# Recognition of HpaR by a helical minibinder

A phenylalanine near the C-terminus of the target offered a large aromatic surface, around which several side chains of a 63-residue minibinder gathered. The target was HpaR, the homoprotocatechuate degradation operon regulator from Burkholderiaceae. All structures and binding outcomes described here were predicted by computer, not measured.

Target sequence: MTGEFQHRNLPMLLLQAREAAMSVFRPILKRFSLTEQQWRIIRVLHDHPIGEMEAGQIAKECCILSPSLTGVLERMERDGLVQRVRPAQDQRKVVVSLSANSKALVARIGPLIEEQYRRIEDKIGIPRLNELCEVLDDLKTGIASVDPVGHGVVPERVAPPGLSAENDPLTDDDPEIETFAH

Starting binder: MNRYERAVLRFLKQNMPSVFYELLSQFKSGELSQDDVRLALYEMAEDLAGEPDFREFMREALQ

Computed backbone of the complex, before any changes:
Amino acid sequence: MTGEFQHRNLPMLLLQAREAAMSVFRPILKRFSLTEQQWRIIRVLHDHPIGEMEAGQIAKECCILSPSLTGVLERMERDGLVQRVRPAQDQRKVVVSLSANSKALVARIGPLIEEQYRRIEDKIGIPRLNELCEVLDDLKTGIASVDPVGHGVVPERVAPPGLSAENDPLTDDDPEIETFAH
Amino acid sequence: MNRYERAVLRFLKQNMPSVFYELLSQFKSGELSQDDVRLALYEMAEDLAGEPDFREFMREALQ
Repeated sequence: MTGEFQHRNLPMLLLQAREAAMSVFRPILKRFSLTEQQWRIIRVLHDHPIGEMEAGQIAKECCILSPSLTGVLERMERDGLVQRVRPAQDQRKVVVSLSANSKALVARIGPLIEEQYRRIEDKIGIPRLNELCEVLDDLKTGIASVDPVGHGVVPERVAPPGLSAENDPLTDDDPEIETFAH
Repeated sequence: MNRYERAVLRFLKQNMPSVFYELLSQFKSGELSQDDVRLALYEMAEDLAGEPDFREFMREALQ
């Protein structure tokens, strides 16, 4: 077609809306020395009915690539925020649960998060916010049914601006690192 | 792969080798594309940004 688009840039709009929402929560997380990714993990585990999940499920629910999640979980375990267990019957699996320290953090952070939601509700309205959540759920379900092959976990961040996306002509001497360039 | 991405990989190999080798294995198997690896590196770098060892390593690597 021509260079003219017929639809709003929906992925960009969702990105902008996400950043607007996080702008009110992120300062709270900083007060407790938590990254956004760590909070996503804590929240999904907190909300889970059993209180534990396989790492692969966490990766999908939090929209974090599996190797990146492994690194985040190692740091969280080091810092006493989660436990990781490998079941005896399948040691390739990792089951993750919140520590007592994390449950205490949720108890402290939760009221602050809820206060920010009340401020959002004052501007948008509770019924409209609830409707938005339902529409977003419908969108996720609808997109999944359109292309069952293409719907996987999508990382939320892209390469920082100002760095080349193309391969650097300078190479690394480490052959394992250079494997990623091919 | 740019200098930044290679530096993050070097940090992972030296300081978090289990994560590095998981990433390499998934890349070699085709589970992750090159773009997936790049995005994972930026996700990991963001999570590590508050760590003094990572900041010092990256500062030296990117001079």

That phenylalanine, target Phe180, lay in an acidic terminal segment, and the site also took in the target helix running from Ser66 and the loop before it. Each round mutated the working design, meaning the best binder up to that point.

## 1. Glu43→Gln

Glu43, in the binder's third helix, hydrogen-bonded to target Ser68 and the backbone of Leu65. With Glu43→Gln, the binder was predicted to grip the target better, and the mutation was kept.

Glutamine preserved both bonds, added others to the target's Cys63 backbone and, through its own backbone, to Gln37, and lay against Ile64. An amide can donate hydrogen bonds as well as accept them, which probably suited this loop better than a carboxylate did.

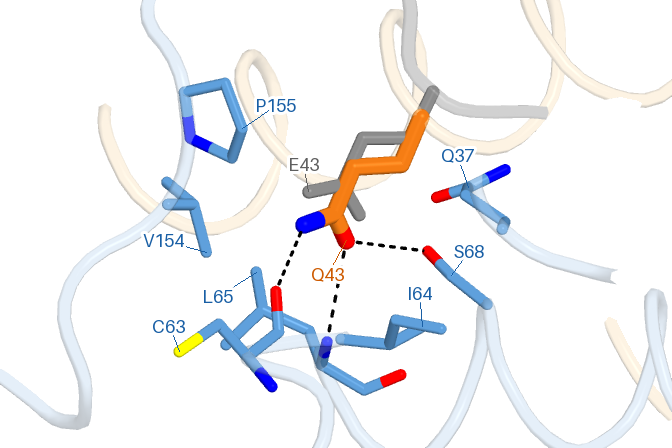
Glu43→Gln, with the old side chain gray, the new one orange and target residues blue, including Gln37, Cys63, Ile64, Leu65 and Ser68. Dashes in these pictures mark polar contacts in a single prediction; the text follows the consensus of the predictions, so the two can differ.

## 2. Leu23→Ile

Leu23, in the binder's second helix, touched both Pro67 and Phe180 of the target. Introduced into the binder, Leu23→Ile improved the predicted affinity and was carried forward.

Isoleucine kept the same partners. Elsewhere, binder Met16 and Asp47 gained contacts with target Arg75, while binder Gln26 and Leu32 left Pro67. The different branching may have settled the binder more favorably across the site.

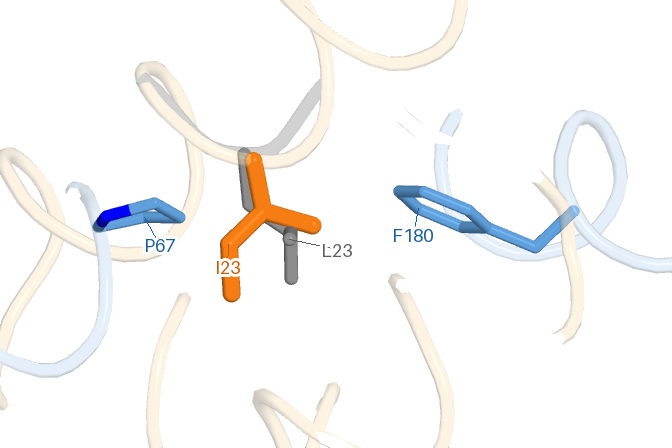
Leu23→Ile beside target Pro67 and Phe180.

## 3. Gln43→Glu/Glu46→Asp

Binder Gln43 held the target loop, and Glu46, a helical turn away, lay near the like charge of target Glu36. The modelled interface with Gln43→Glu/Glu46→Asp was likely worse than that of the working design, and the pair was dropped.

Glu43 retained its bond to target Ser68 but lost those to the loop backbone, and Asp46 had no lasting partner. Reversing round 1 could explain the decline, leaving the effect of Asp46 unknown.

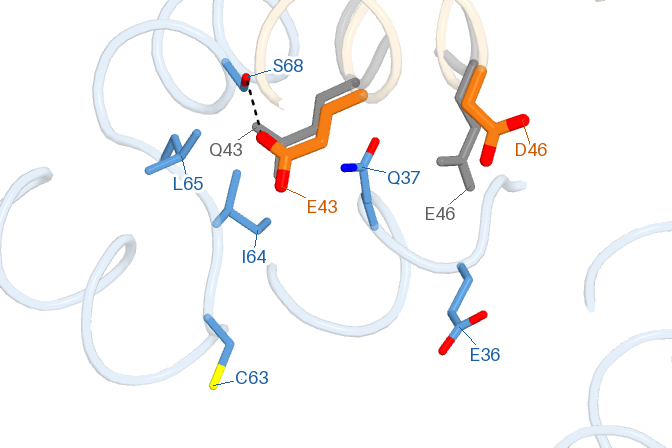
Gln43→Glu/Glu46→Asp with target Glu36, Gln37, Cys63 to Leu65, and Ser68.

## 4. Asp36→Glu

Asp36, in the binder's third helix, only grazed target Leu65. With Asp36→Glu, the computed grip was about the same, so aspartate stayed.

The longer acid still just brushed Leu65, apparently finding no use for its extra reach. Binder Gln26 returned to target Pro67 without evident benefit.

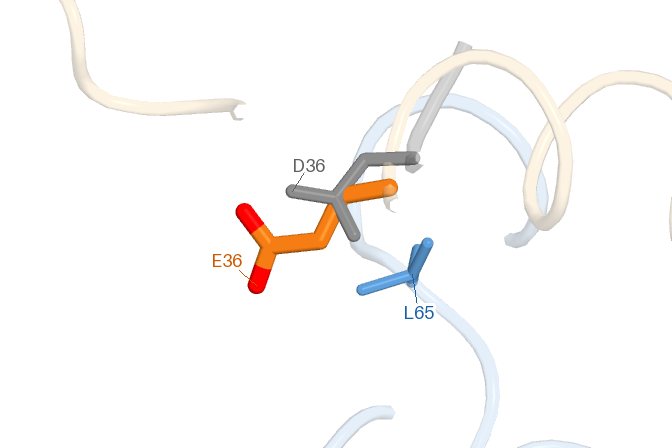
Asp36→Glu near target Leu65.

## 5. Arg3→Tyr/Gln43→Leu

Arg3, in the binder's first helix, touched target Asp168 and bonded to it through the backbone, while Gln43 engaged the target loop. Together, Arg3→Tyr/Gln43→Leu severely compromised the predicted affinity and were discarded.

Neither new residue held a stable contact, and binder Glu22 lost hydrogen bonds to target Ser66 and Thr70. Leucine's inability to replace the amide's bonds was a plausible cause, although the tyrosine may have contributed.

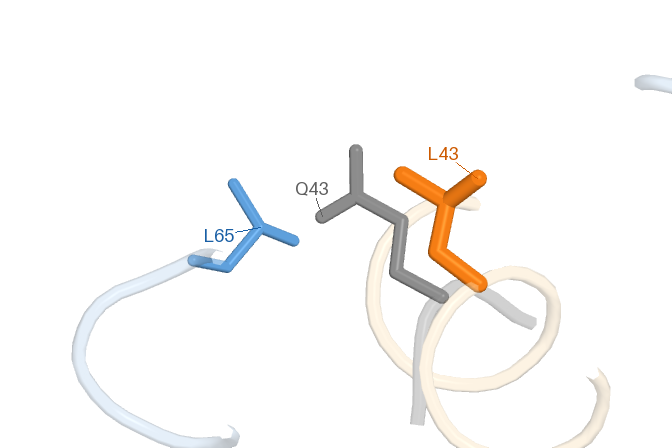
Gln43→Leu near target Leu65, with the old binder laid onto the new pose.

## 6. Phe27→Arg

Phe27, in the binder's second helix, rested on target Thr179 and Phe180. The predicted interface with Phe27→Arg was likely equal to that of the working design, which stood.

Arginine left Thr179, stayed against Phe180 and bonded to the backbone of target His182. Binder Gln26 also reached target Ser66 and Pro67. These gains may have offset the loss of the ring.

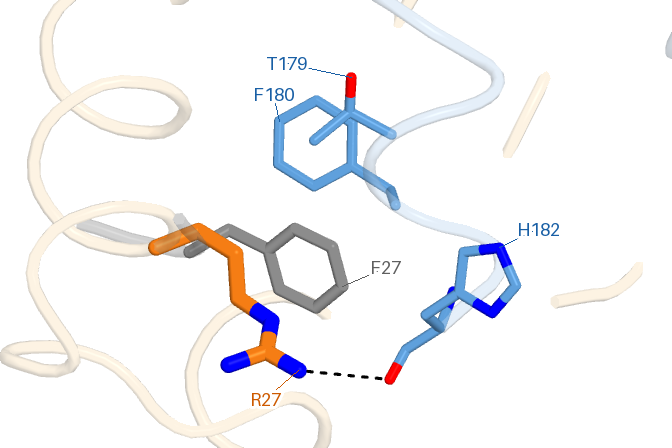
Phe27→Arg with target Thr179, Phe180 and His182.

## 7. Phe11→Tyr/Leu41→Ala

Neither Phe11, in the binder's first helix, nor Leu41, in its third, touched the target consistently. With Phe11→Tyr/Leu41→Ala, the binder was expected to grip better, and both mutations entered the working design.

The new residues also stayed clear of the target. Binder Arg6 and Gln26 gained packing against target Ile177 and Pro67, respectively, while binder Arg3 lost its packing against Asp168. Direct contacts did not explain the gain; the binder's helices may have adjusted, and neither mutation could be credited alone.

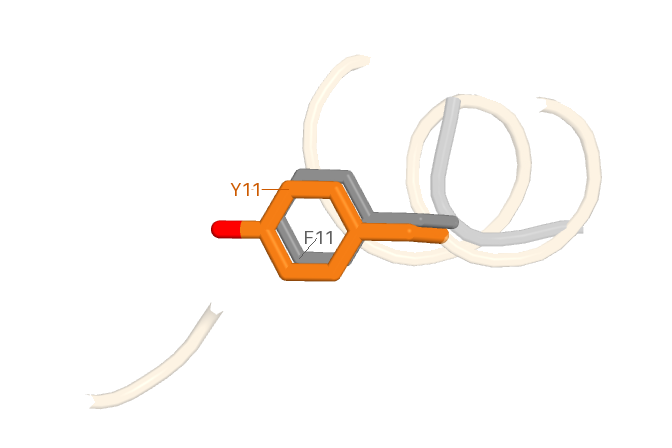
Phe11→Tyr, with no target residue close enough to be drawn.

## 8. Asp36→Gln/Asp47→Val

In the binder's third helix, Asp36 skimmed target Leu65, whereas Asp47 bonded to Thr35, touched Val72 and formed a salt bridge with Arg75. Introducing Asp36→Gln/Asp47→Val compromised the computed affinity, and the pair was set aside.

Gln36 remained marginal, Val47 kept only the Val72 contact, and binder Glu51 no longer lay against Arg75. Since other mutations at position 36 were neutral, the lost polar interactions of Asp47 were the likelier cause.

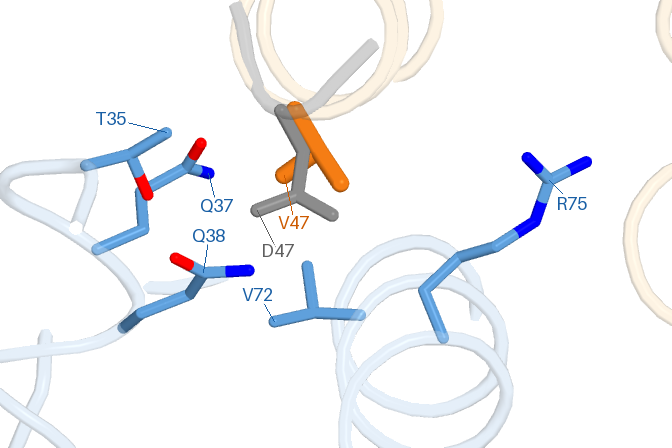
Asp47→Val with target Thr35, Gln37, Gln38, Val72 and Arg75.

## 9. Leu9→Phe

Leu9, in the binder's first helix, nestled against target Ile177 and Phe180. The modelled interface with Leu9→Phe was likely far worse than that of the working design, so leucine remained.

The ring met the same two residues, but binder Arg6 lost Ile177 and binder Ala40 lost its backbone bond to target Ser68. New packing elsewhere, on target Leu65 and Thr179, did not compensate. The added bulk probably disturbed a close fit.

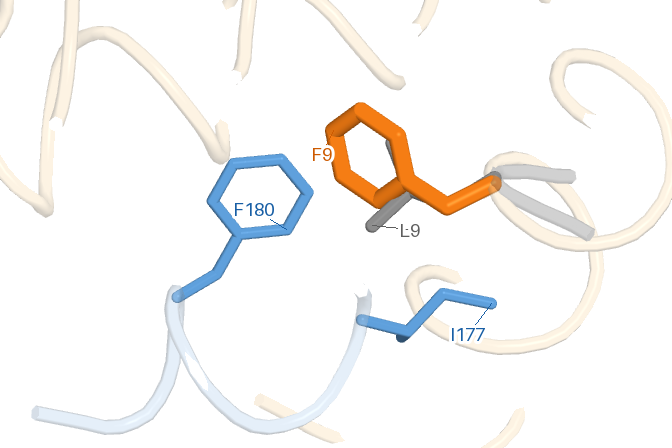
Leu9→Phe beside target Ile177 and Phe180.

## 10. Ser18→Lys/Gln43→Lys

Ser18, in the binder's second helix, hydrogen-bonded to target Glu74, and Gln43 to the target loop and Ser68. With Ser18→Lys/Gln43→Lys, the predicted grip was far worse, and both were rejected.

The binder could not be placed reliably, so no new contacts could be read. Lysine cannot reproduce an amide's paired donor and acceptor, but either mutation might have been responsible.

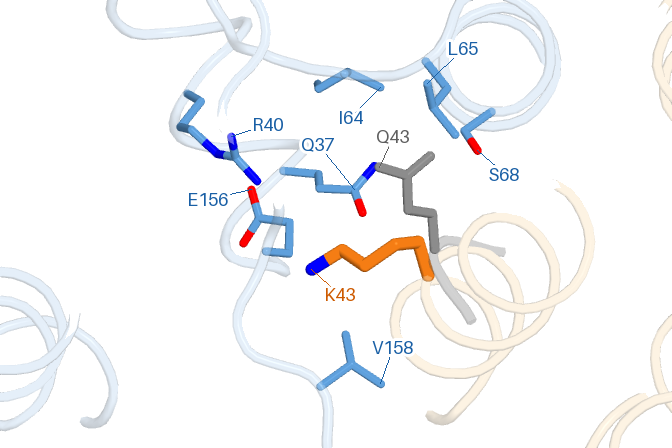
Gln43→Lys with target residues including Gln37, Arg40, Ile64, Leu65 and Ser68.

## 11. Asp36→Glu

Binder Asp36, still at the fringe of target Leu65, was lengthened again, now alongside Tyr11 and Ala41. Asp36→Glu conserved the predicted affinity and was not adopted.

Glutamate again made only glancing contact, although binder Arg3 engaged target Asp168. As in round 4, chain length seemed to matter little here.

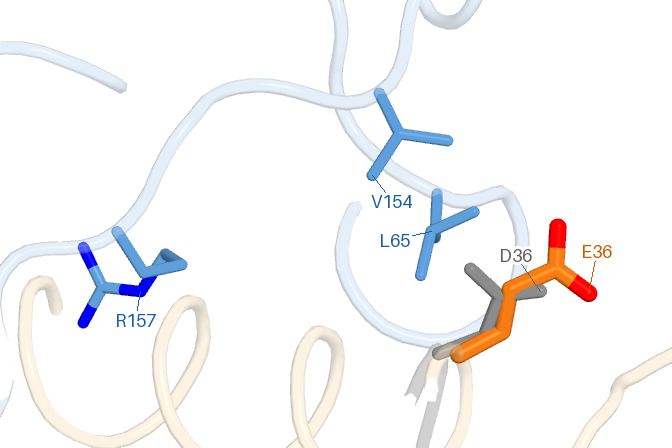
Asp36→Glu with target Leu65, Val154 and Arg157.

## 12. Glu22→Ala

Glu22, in the binder's second helix, lay against target Pro67 and hydrogen-bonded to Thr70. The computed interface with Glu22→Ala likely matched that of the working design, which was retained.

Alanine lost the bond and scarcely reached Pro67. A hydrogen bond may contribute little when water can satisfy its partners equally well, as perhaps happened here.

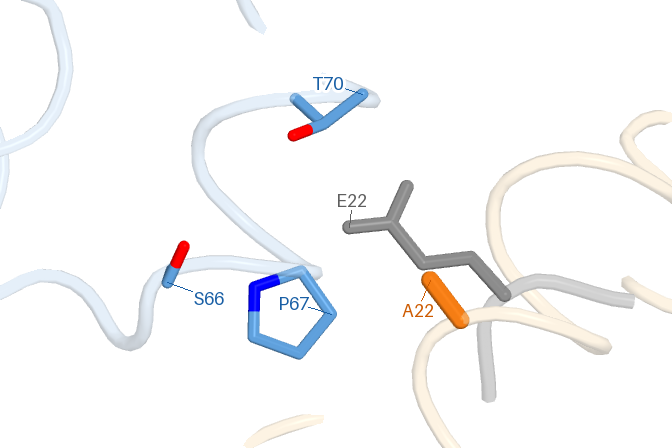
Glu22→Ala near target Ser66, Pro67 and Thr70.

## 13. Asp36→Asn

Binder Asp36, in slight contact with target Leu65, was exchanged for its neutral amide. With Asp36→Asn, the binder was predicted to grip about as well as before, and the working design stood.

Asparagine sat more firmly on Leu65, and binder Gln26 bonded to target Ser66. The charge at position 36 thus appeared dispensable.

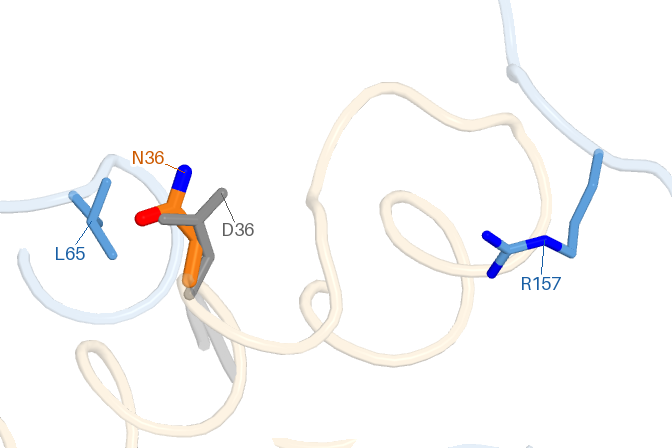
Asp36→Asn with target Leu65 and Arg157.

## 14. Leu62→Lys

Leu62, in the binder's fourth helix, had no regular partner on the target. Leu62→Lys left the expected affinity essentially unchanged and was not kept.

Lysine found no partner either, suggesting a position outside the binding surface.

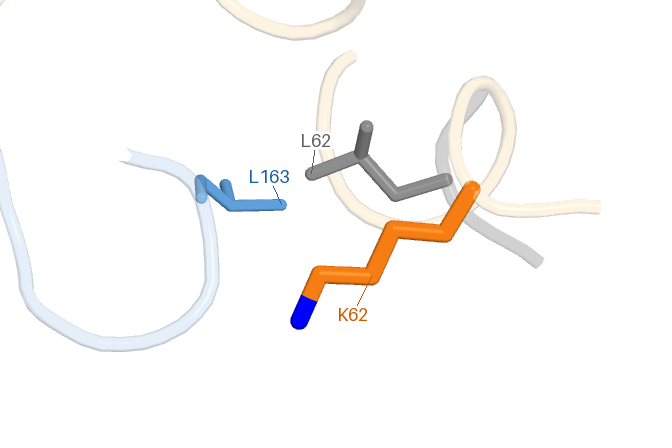
Leu62→Lys with target Leu163.

## 15. Gln26→Met/Phe27→Gln

In the binder's second helix, Gln26 touched target Pro67, and Phe27 covered Thr179 and Phe180. The modelled interface with Gln26→Met/Phe27→Gln was likely on a par with the working design, and neither was adopted.

Methionine kept Pro67, while Gln27 kept only Phe180. Binder Leu9 lost target Ile177, as binder Arg3 and Gln43 gained packing on target Asp168 and Leu65. As in round 6, an aromatic ring at position 27 seemed optional.

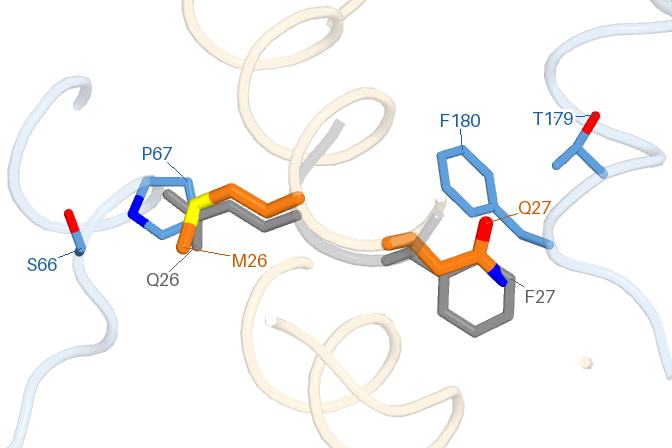
Gln26→Met/Phe27→Gln with target Ser66, Pro67, Thr179 and Phe180.

## 16. Asn2→His

Asn2, in the binder's N-terminal loop, made no persistent target contact in the working design. With Asn2→His, the computed grip was about the same, and asparagine stayed.

Histidine merely brushed target Asn167, probably too lightly to matter.

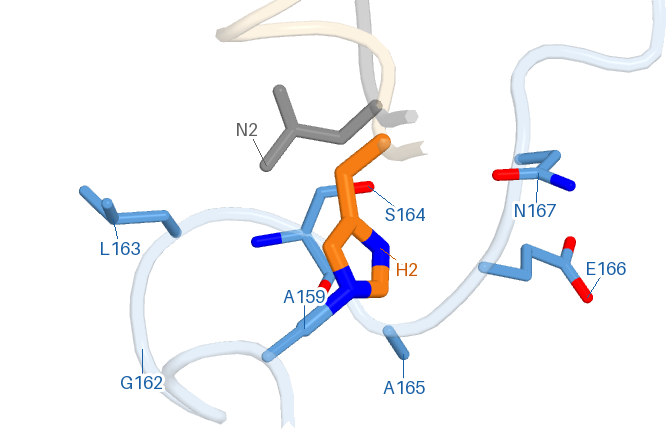
Asn2→His with target Ala159 and Gly162 to Asn167.

## 17. Tyr21→Arg

Tyr21, in the binder's second helix, leaned on target Glu176 and hydrogen-bonded to it. Introduced into the binder, Tyr21→Arg conserved the predicted affinity and was not carried forward.

Arginine formed a salt bridge with the same glutamate, apparently a fair exchange for the tyrosine's packing and hydrogen bond.

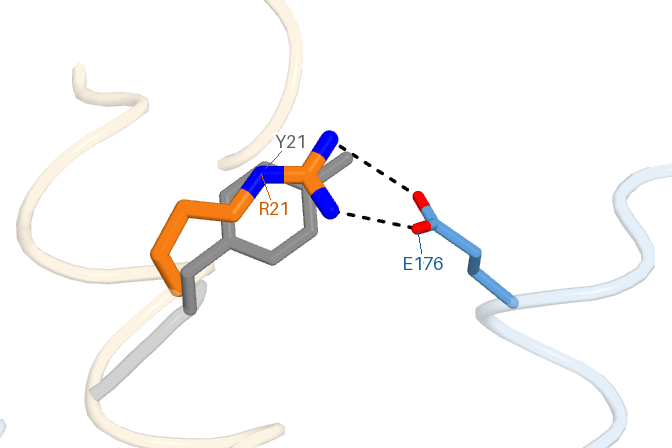
Tyr21→Arg beside target Glu176.

## 18. Gln26→Ile

Binder Gln26 rested against target Pro67. The predicted interface with Gln26→Ile was likely worse than that of the working design, so glutamine was retained.

Isoleucine hardly reached the proline. Glutamine and methionine had both maintained this contact, suggesting that a long side chain served better than a shorter, β-branched one.

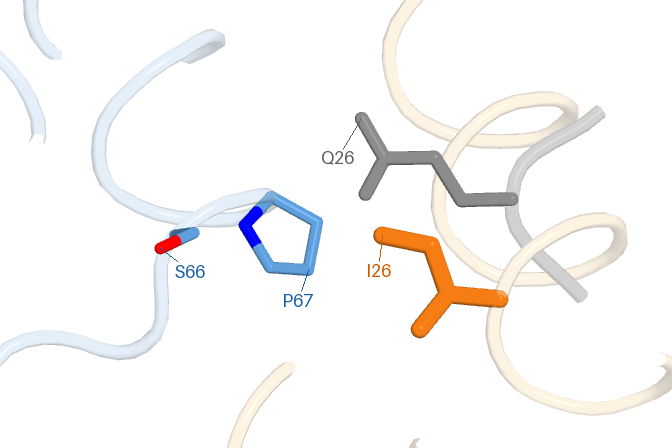
Gln26→Ile near target Ser66 and Pro67.

## The resulting design and the preferences of HpaR

The best design emerged from round 7 and carried Phe11→Tyr/Leu23→Ile/Leu41→Ala/Glu43→Gln. It was predicted to bind far better than the starting binder, with a confidently modelled interface.

Final binder: MNRYERAVLRYLKQNMPSVFYEILSQFKSGELSQDDVRLAAYQMAEDLAGEPDFREFMREALQ

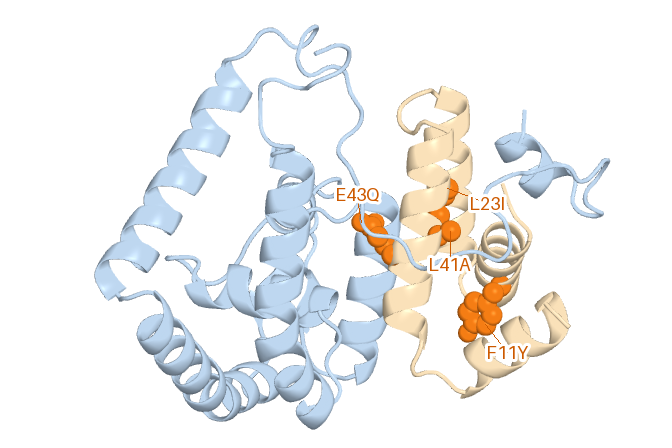
The final complex, with the target pale blue, the binder pale orange and side chains that differ from the start as orange spheres.

The predictions favored a closely fitted hydrophobic cluster around target Phe180, including binder Leu9, Phe20, Ile23 and Leu24, with isoleucine preferred to leucine at position 23. They also favored glutamine at 43, bonded to the target's loop backbone, and probably aspartate at 47, facing target Thr35 and Arg75. Binder Tyr11 and Ala41 helped as a pair. Salt bridges from binder Arg6, Lys13 and Glu51 complemented the target's charges but went untested.

Binder positions 2, 21, 22, 27, 36 and 62 accepted substitutions without predicted gain. The predictions argued against an aromatic ring at 9, a β-branched residue at 26 and glutamate at 43. On the less direct evidence of paired mutations, they also disfavored valine at 47 and leucine or lysine at 43.